# A minibinder against the activation domain of an Oscillospiraceae methionine synthase

The starting design is a helical, 69-residue minibinder that lays its second helix across the activation domain protein of a vitamin B12-dependent methionine synthase from Oscillospiraceae.

Starting binder: MPDVDPEDLREENAEFIERANERSVEDLSENERRYVLGMLAFVKREGGRLSPREESMFQTAKRAVAEER

Target: MVYFADITPHYDRSRIFRRLHIQPDTTAYRYAEAAFPALERTARQQLCMTHCYAVEEGAPPMGLPEVDRCRYRITCLSTCSESITKAISQLIDQGDFLEGYLLNDLVNEMLFDGSEQMNRQIAAAMKESNCHLTRRFSPGEQELDLEYQSVLLDAFRGIPSLSHVRLTESYMLYPEKSMLYLFGADCSNPEISVEHDCSKCSNTSCFFRSTEGPAACL

Along helix 2, binder Leu37 and Ala41 rest on target Phe97, while binder Arg45 reaches target Tyr31, Asp96 and Glu99. Helix 1 and the N-terminal loop cover the target around Thr27, and the binder's terminal Arg69 pairs with target Asp93.

All structures and outcomes here come from computational prediction, with no assay behind them. Each mutant is built on and compared with the reference, the best design so far.

## p.Pro2Ala, p.Glu32Gly and p.Leu37Arg

If these substitutions were made, predicted binding would be severely compromised. In the reference, the three positions touch target Ala34, His21 and Phe97, respectively, but the mutant cannot be placed reliably. A charge against Phe97 or a helix-loosening glycine could be responsible.

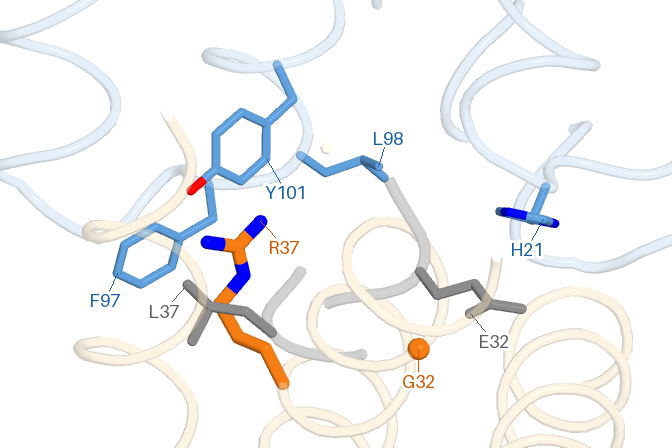
Binder p.Leu37Arg and p.Glu32Gly overlaid on the reference pose near target His21 and Phe97, with old side chains gray, new ones orange and target residues blue. The close-ups each come from a single predicted structure, whose polar contacts are dashed; the text counts only contacts that most of the models share.

## p.Glu32Phe, p.Ala41Pro and p.Arg69Lys

With these changes, the predicted outcome is a steep decline in binding. The original residues meet target His21, Phe97 and Asp93; their replacements yield no trustworthy pose. Proline within helix 2 is a natural suspect, though it is not tested alone.

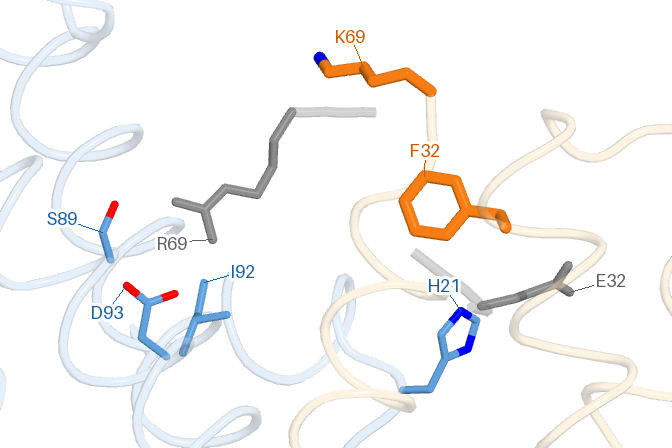
Binder p.Glu32Phe and p.Arg69Lys overlaid on the reference pose near target His21 and Asp93.

## p.Asp8Ser, p.Leu37Phe and p.Arg69Lys

Once these are introduced, the modelled interaction weakens sharply. Binder Asp8 only grazes target Thr27, so disturbing Leu37's packing or Arg69's salt bridge seems the likelier cause. The mutant's placement is too uncertain to tell.

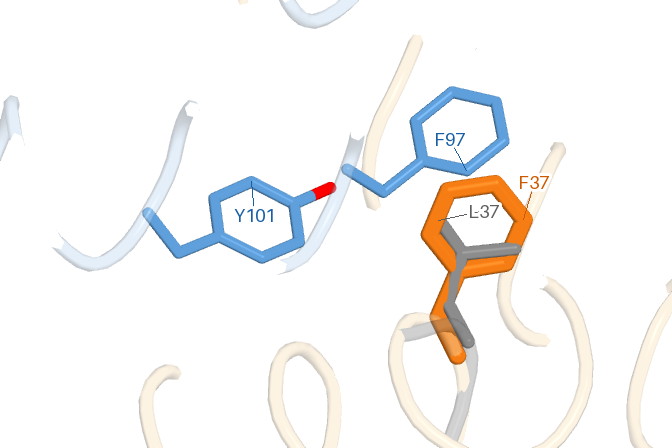
Binder p.Leu37Phe beside target Phe97 and Tyr101.

## p.Ala41Val

With p.Ala41Val, binding is expected to fall far below the reference. The alanine lies against target Phe97, and valine leaves no dependable pose. Its branched side chain may be too bulky here, and it also suits helices less well.

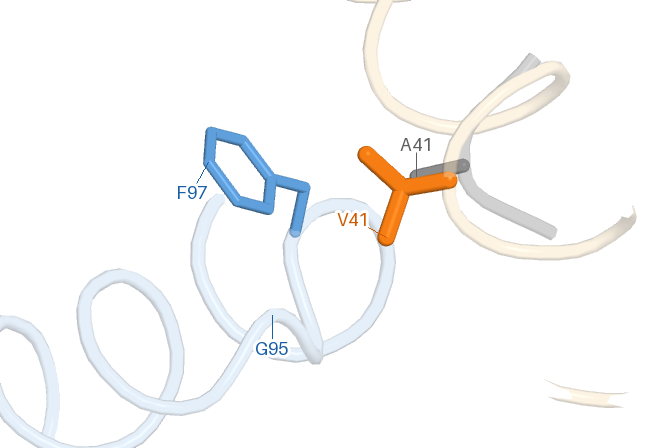
Binder p.Ala41Val beside target Gly95 and Phe97.

## p.Gly38Met

For predicted binding, p.Gly38Met is highly beneficial. Glycine scarcely reaches target Phe97 and Leu98, whereas methionine nestles among both, plus Ile22 and Tyr101. Its flexible, nonpolar chain apparently fills a vacant hydrophobic pocket. Binder Arg34 also gains a salt bridge to target Asp105. This mutant becomes the reference.

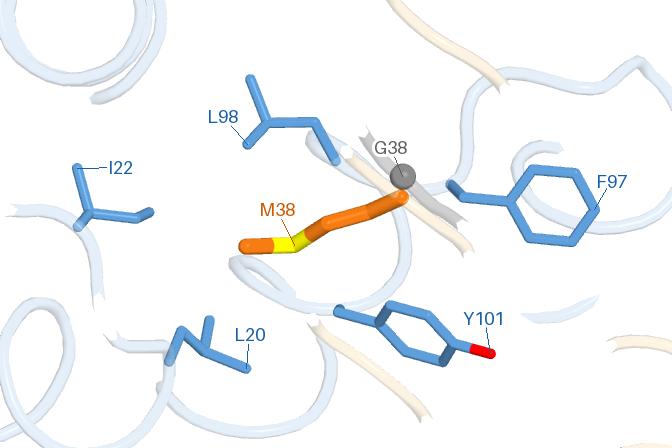
Binder p.Gly38Met among target Leu20, Ile22, Phe97, Leu98 and Tyr101.

## p.Pro2Ala, p.Tyr35Phe and p.Met38Gly

This mutant is predicted to bind much more weakly than the reference. Binder Ala2 keeps target Tyr31 but loses Ala34, and binder Phe35 spreads from target His21 onto Leu20 and Ile22. Removing Met38 empties the pocket, probably the main cost, and the bridge to target Asp105 disappears too.

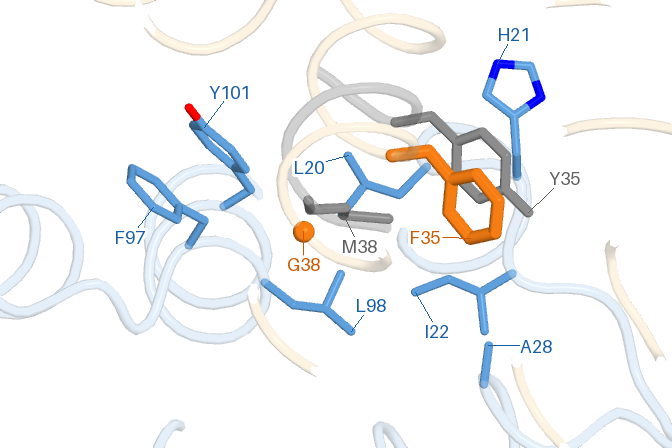
Binder p.Met38Gly and p.Tyr35Phe near target Leu20, His21, Ile22, Phe97 and Leu98.

## p.Glu12Asp, p.Arg34Ala and p.Leu37Glu

If these three were made, binding would be expected to suffer greatly. The binder adopts a different pose, with position 34 moving from target Tyr101 and Asp105 to Thr27 and Tyr31. Binder Asp12 and Glu37 find no lasting partners. Shortening the residue that hydrogen-bonds to target Thr27 and putting a carboxylate beside target Phe97 could both contribute.

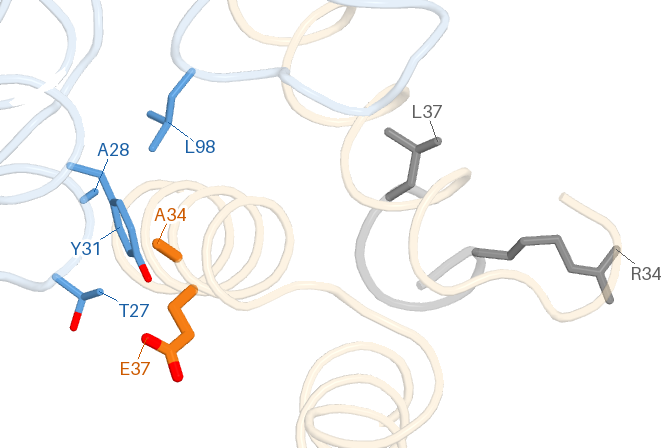
Binder p.Arg34Ala and p.Leu37Glu near target Thr27, Ala28, Tyr31 and Leu98, with the reference overlaid on the mutant's pose.

## p.Asn31Asp, p.Tyr35Arg and p.Ala41Gly

For these changes, the computed outcome is an improvement in binding. Binder position 31 trades contact with target Arg19 for a hydrogen bond to His21, which binder position 35 still touches as arginine. Gly41 largely withdraws from target Phe97, while binder Lys62 gains contact with it. The new hydrogen bond or the extra room may help, but their effects cannot be separated. All three substitutions join Met38 in the new reference.

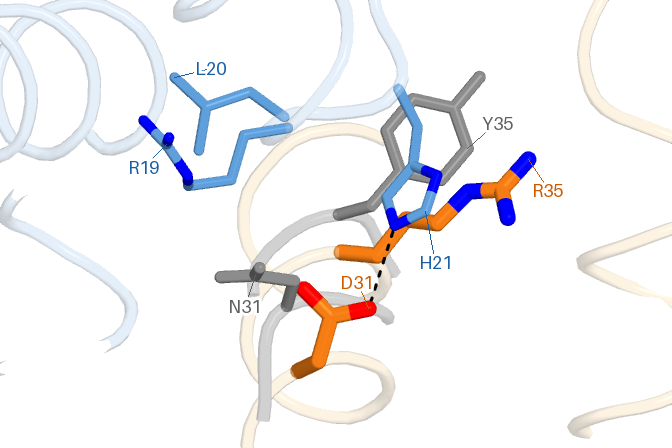
Binder p.Asn31Asp and p.Tyr35Arg beside target Arg19, Leu20 and His21.

## p.Arg34Lys

Once p.Arg34Lys is introduced, the predicted interaction persists at about the same strength. Lysine stays against target Tyr101 but loses the salt bridge to Asp105, suggesting that this bridge contributes little. The reference keeps arginine.

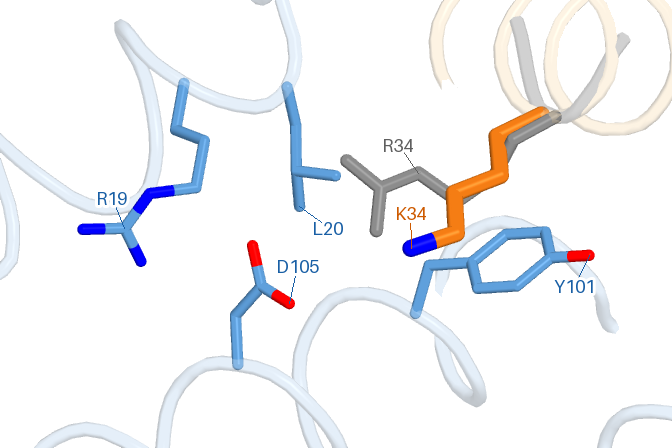
Binder p.Arg34Lys beside target Tyr101 and Asp105.

## p.Arg34Lys, p.Met38Gly and p.Phe42Leu

For this mutant, binding is expected to decrease relative to the reference. Lys34 again lacks the bridge, and Leu42 keeps target Tyr31 while losing Ala28 and Leu98. Gly38 gives up the pocket packing, the likeliest cause given what methionine achieves alone.

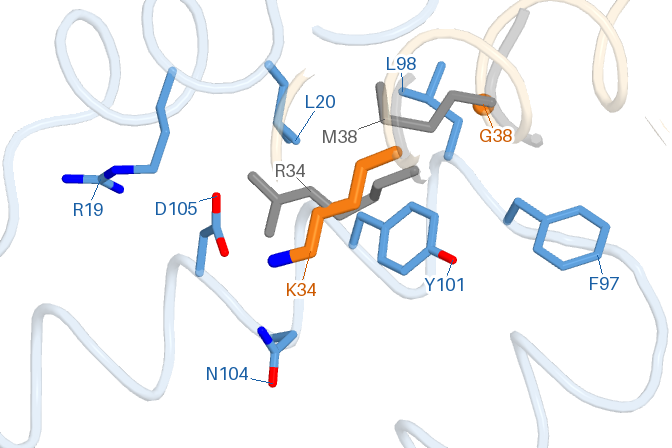
Binder p.Arg34Lys and p.Met38Gly near target Leu20, Phe97, Leu98, Tyr101 and Asp105.

## p.Met1Pro, p.Asp3Lys and p.Phe42Leu

For modelled binding, this combination is roughly neutral, and it is not kept. Binder Pro1 retains target Tyr31 and Ala35 but loses Ala34, while position 3 has no stable partner either way. Leu42 again touches only target Tyr31; binder Met39 picks up target Ala28, perhaps compensating.

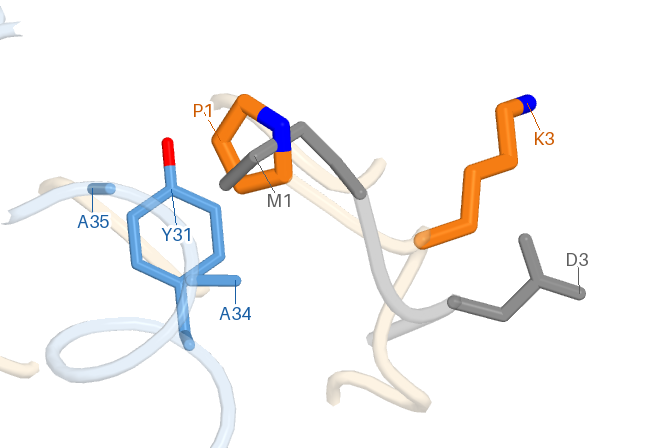
Binder p.Met1Pro and p.Asp3Lys near target Tyr31, Ala34 and Ala35.

## p.Arg45Asn

The p.Arg45Asn mutant is predicted to show far weaker binding than the reference. Arginine hydrogen-bonds to target Tyr31 and forms salt bridges with Asp96 and Glu99. Asparagine manages only hydrogen bonds to target Asp96 and the Gly95 backbone. A short, neutral amide seems a poor match for this acidic patch.

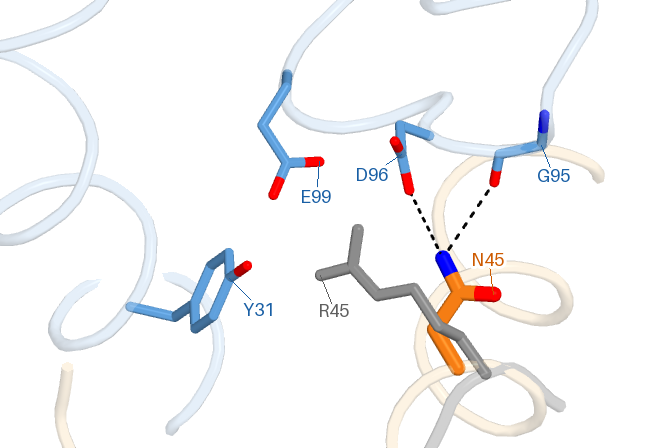
Binder p.Arg45Asn among target Tyr31, Gly95, Asp96 and Glu99.

## p.Arg45Lys

If p.Arg45Lys were made, modelled binding would be compromised. Lysine preserves the hydrogen bond and both salt bridges, which may be why it costs less than asparagine. The contacts do not explain its shortfall against arginine.

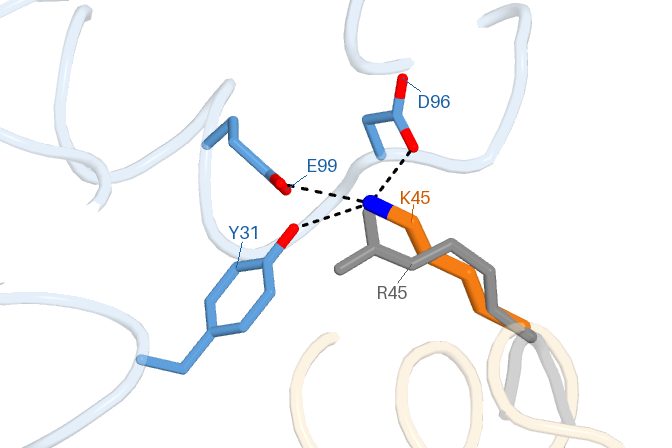
Binder p.Arg45Lys among target Tyr31, Asp96 and Glu99.

## p.Glu22Arg

With p.Glu22Arg, the predicted outcome is essentially no change in binding. Neither side chain engages the target consistently from this helix 1 position, which fits the tolerance for charge reversal. The reference stands.

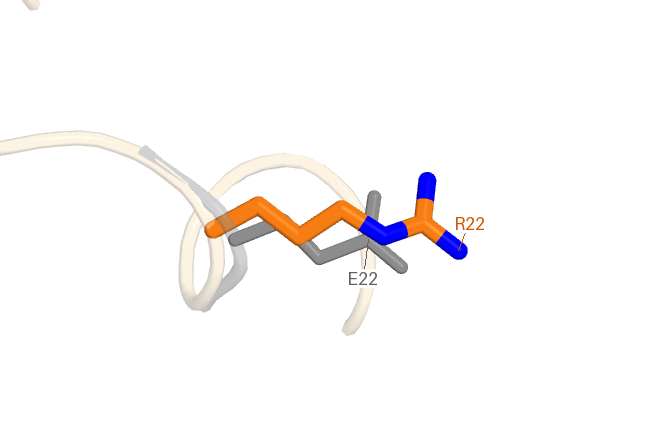
Binder p.Glu22Arg, with no target residue near enough to draw.

## p.Arg34Lys, p.Phe42Leu and p.Arg45Lys

Once these are introduced, computed binding holds about level, and the reference is retained. Lys34 loses target Asp105, Leu42 cedes target Ala28 to binder Met39, and Lys45 keeps arginine's partners. Why p.Arg45Lys is tolerated here but costly alone is not evident from the contacts.

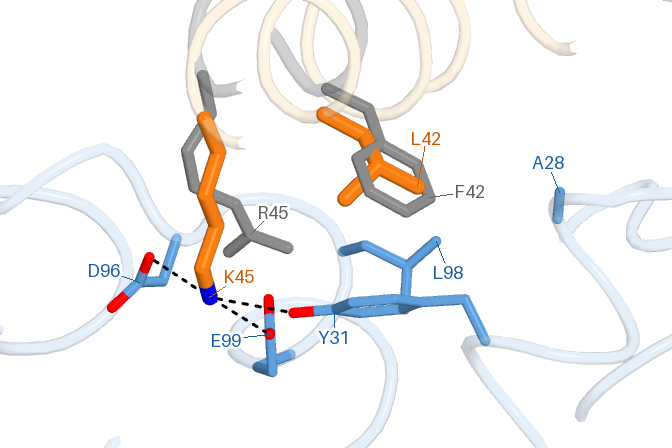
Binder p.Arg45Lys and p.Phe42Leu near target Ala28, Tyr31, Asp96, Leu98 and Glu99.

## p.Arg34Val, p.Phe58Val and p.Arg69Val

With these three valines, binding is expected to drop far below the reference. Val34 and Val58 still touch target Tyr101 and Phe97, respectively, but the bridges to target Asp105 and Asp93 vanish. Binder Met38 also loses target Phe97, and binder Asp31 its hydrogen bond, so the damage may be cumulative.

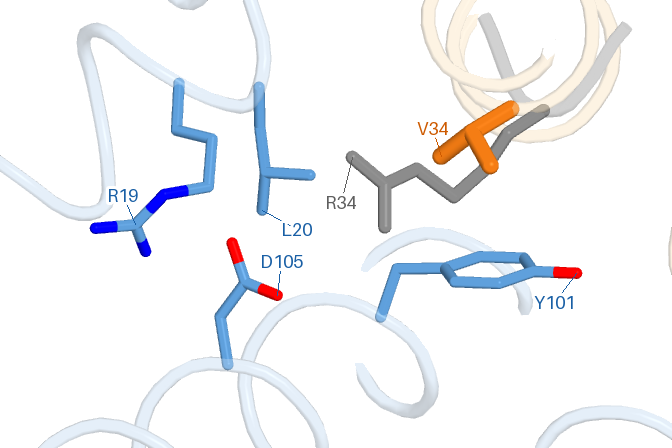
Binder p.Arg34Val beside target Tyr101 and Asp105.

## p.Glu12Asn

For predicted binding, p.Glu12Asn is highly detrimental. Glutamate hydrogen-bonds to both the side chain and backbone of target Thr27, whereas asparagine merely touches Thr26. A new bond from binder Asp8 to that same Thr27 does not make up the loss. Glutamate's reach and charge probably suit it to capping the start of this target helix.

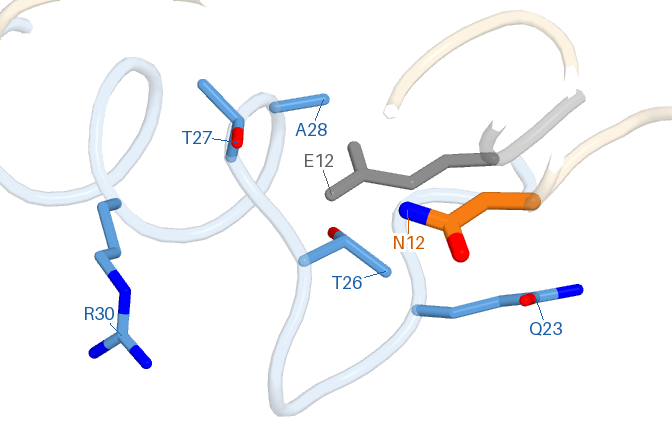
Binder p.Glu12Asn near target Thr26, Thr27 and Ala28.

## The design with p.Asn31Asp, p.Tyr35Arg, p.Gly38Met and p.Ala41Gly

The best design carries these four substitutions. Its interface is confidently modelled, and it is predicted to bind far better than the start.

Its sequence: MPDVDPEDLREENAEFIERANERSVEDLSEDERRRVLMMLGFVKREGGRLSPREESMFQTAKRAVAEER

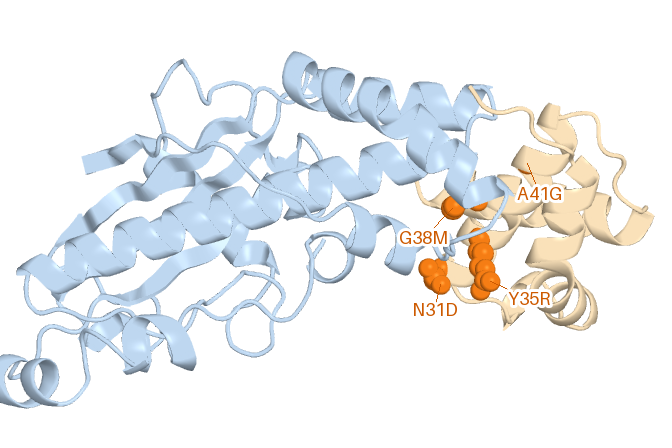
The whole complex, with the target pale blue, the binder pale orange and side chains that differ from the start as orange spheres.

## What this target wants

The predictions favor three binder anchors, each supported by a single substitution. Position 38 wants a long hydrophobic side chain, here methionine, for the pocket lined by target Leu20, Ile22, Phe97, Leu98 and Tyr101. Position 12 wants glutamate to hydrogen-bond with target Thr27. Position 45 wants a long, positive side chain, preferably arginine, for target Asp96 and Glu99.

They also favor alanine or glycine at binder position 41, beside target Phe97. Support for binder Asp31, Arg35, Leu37, Phe58 and Arg69 comes only from combined substitutions. Binder positions 1, 3 and 22 appear permissive, 34 accepts lysine, and 42 can take leucine.

The changes to avoid in the binder are emptying the pocket at 38, shortening or neutralizing 12 or 45, placing valine or proline at 41 and, less certainly, putting a charge at 37.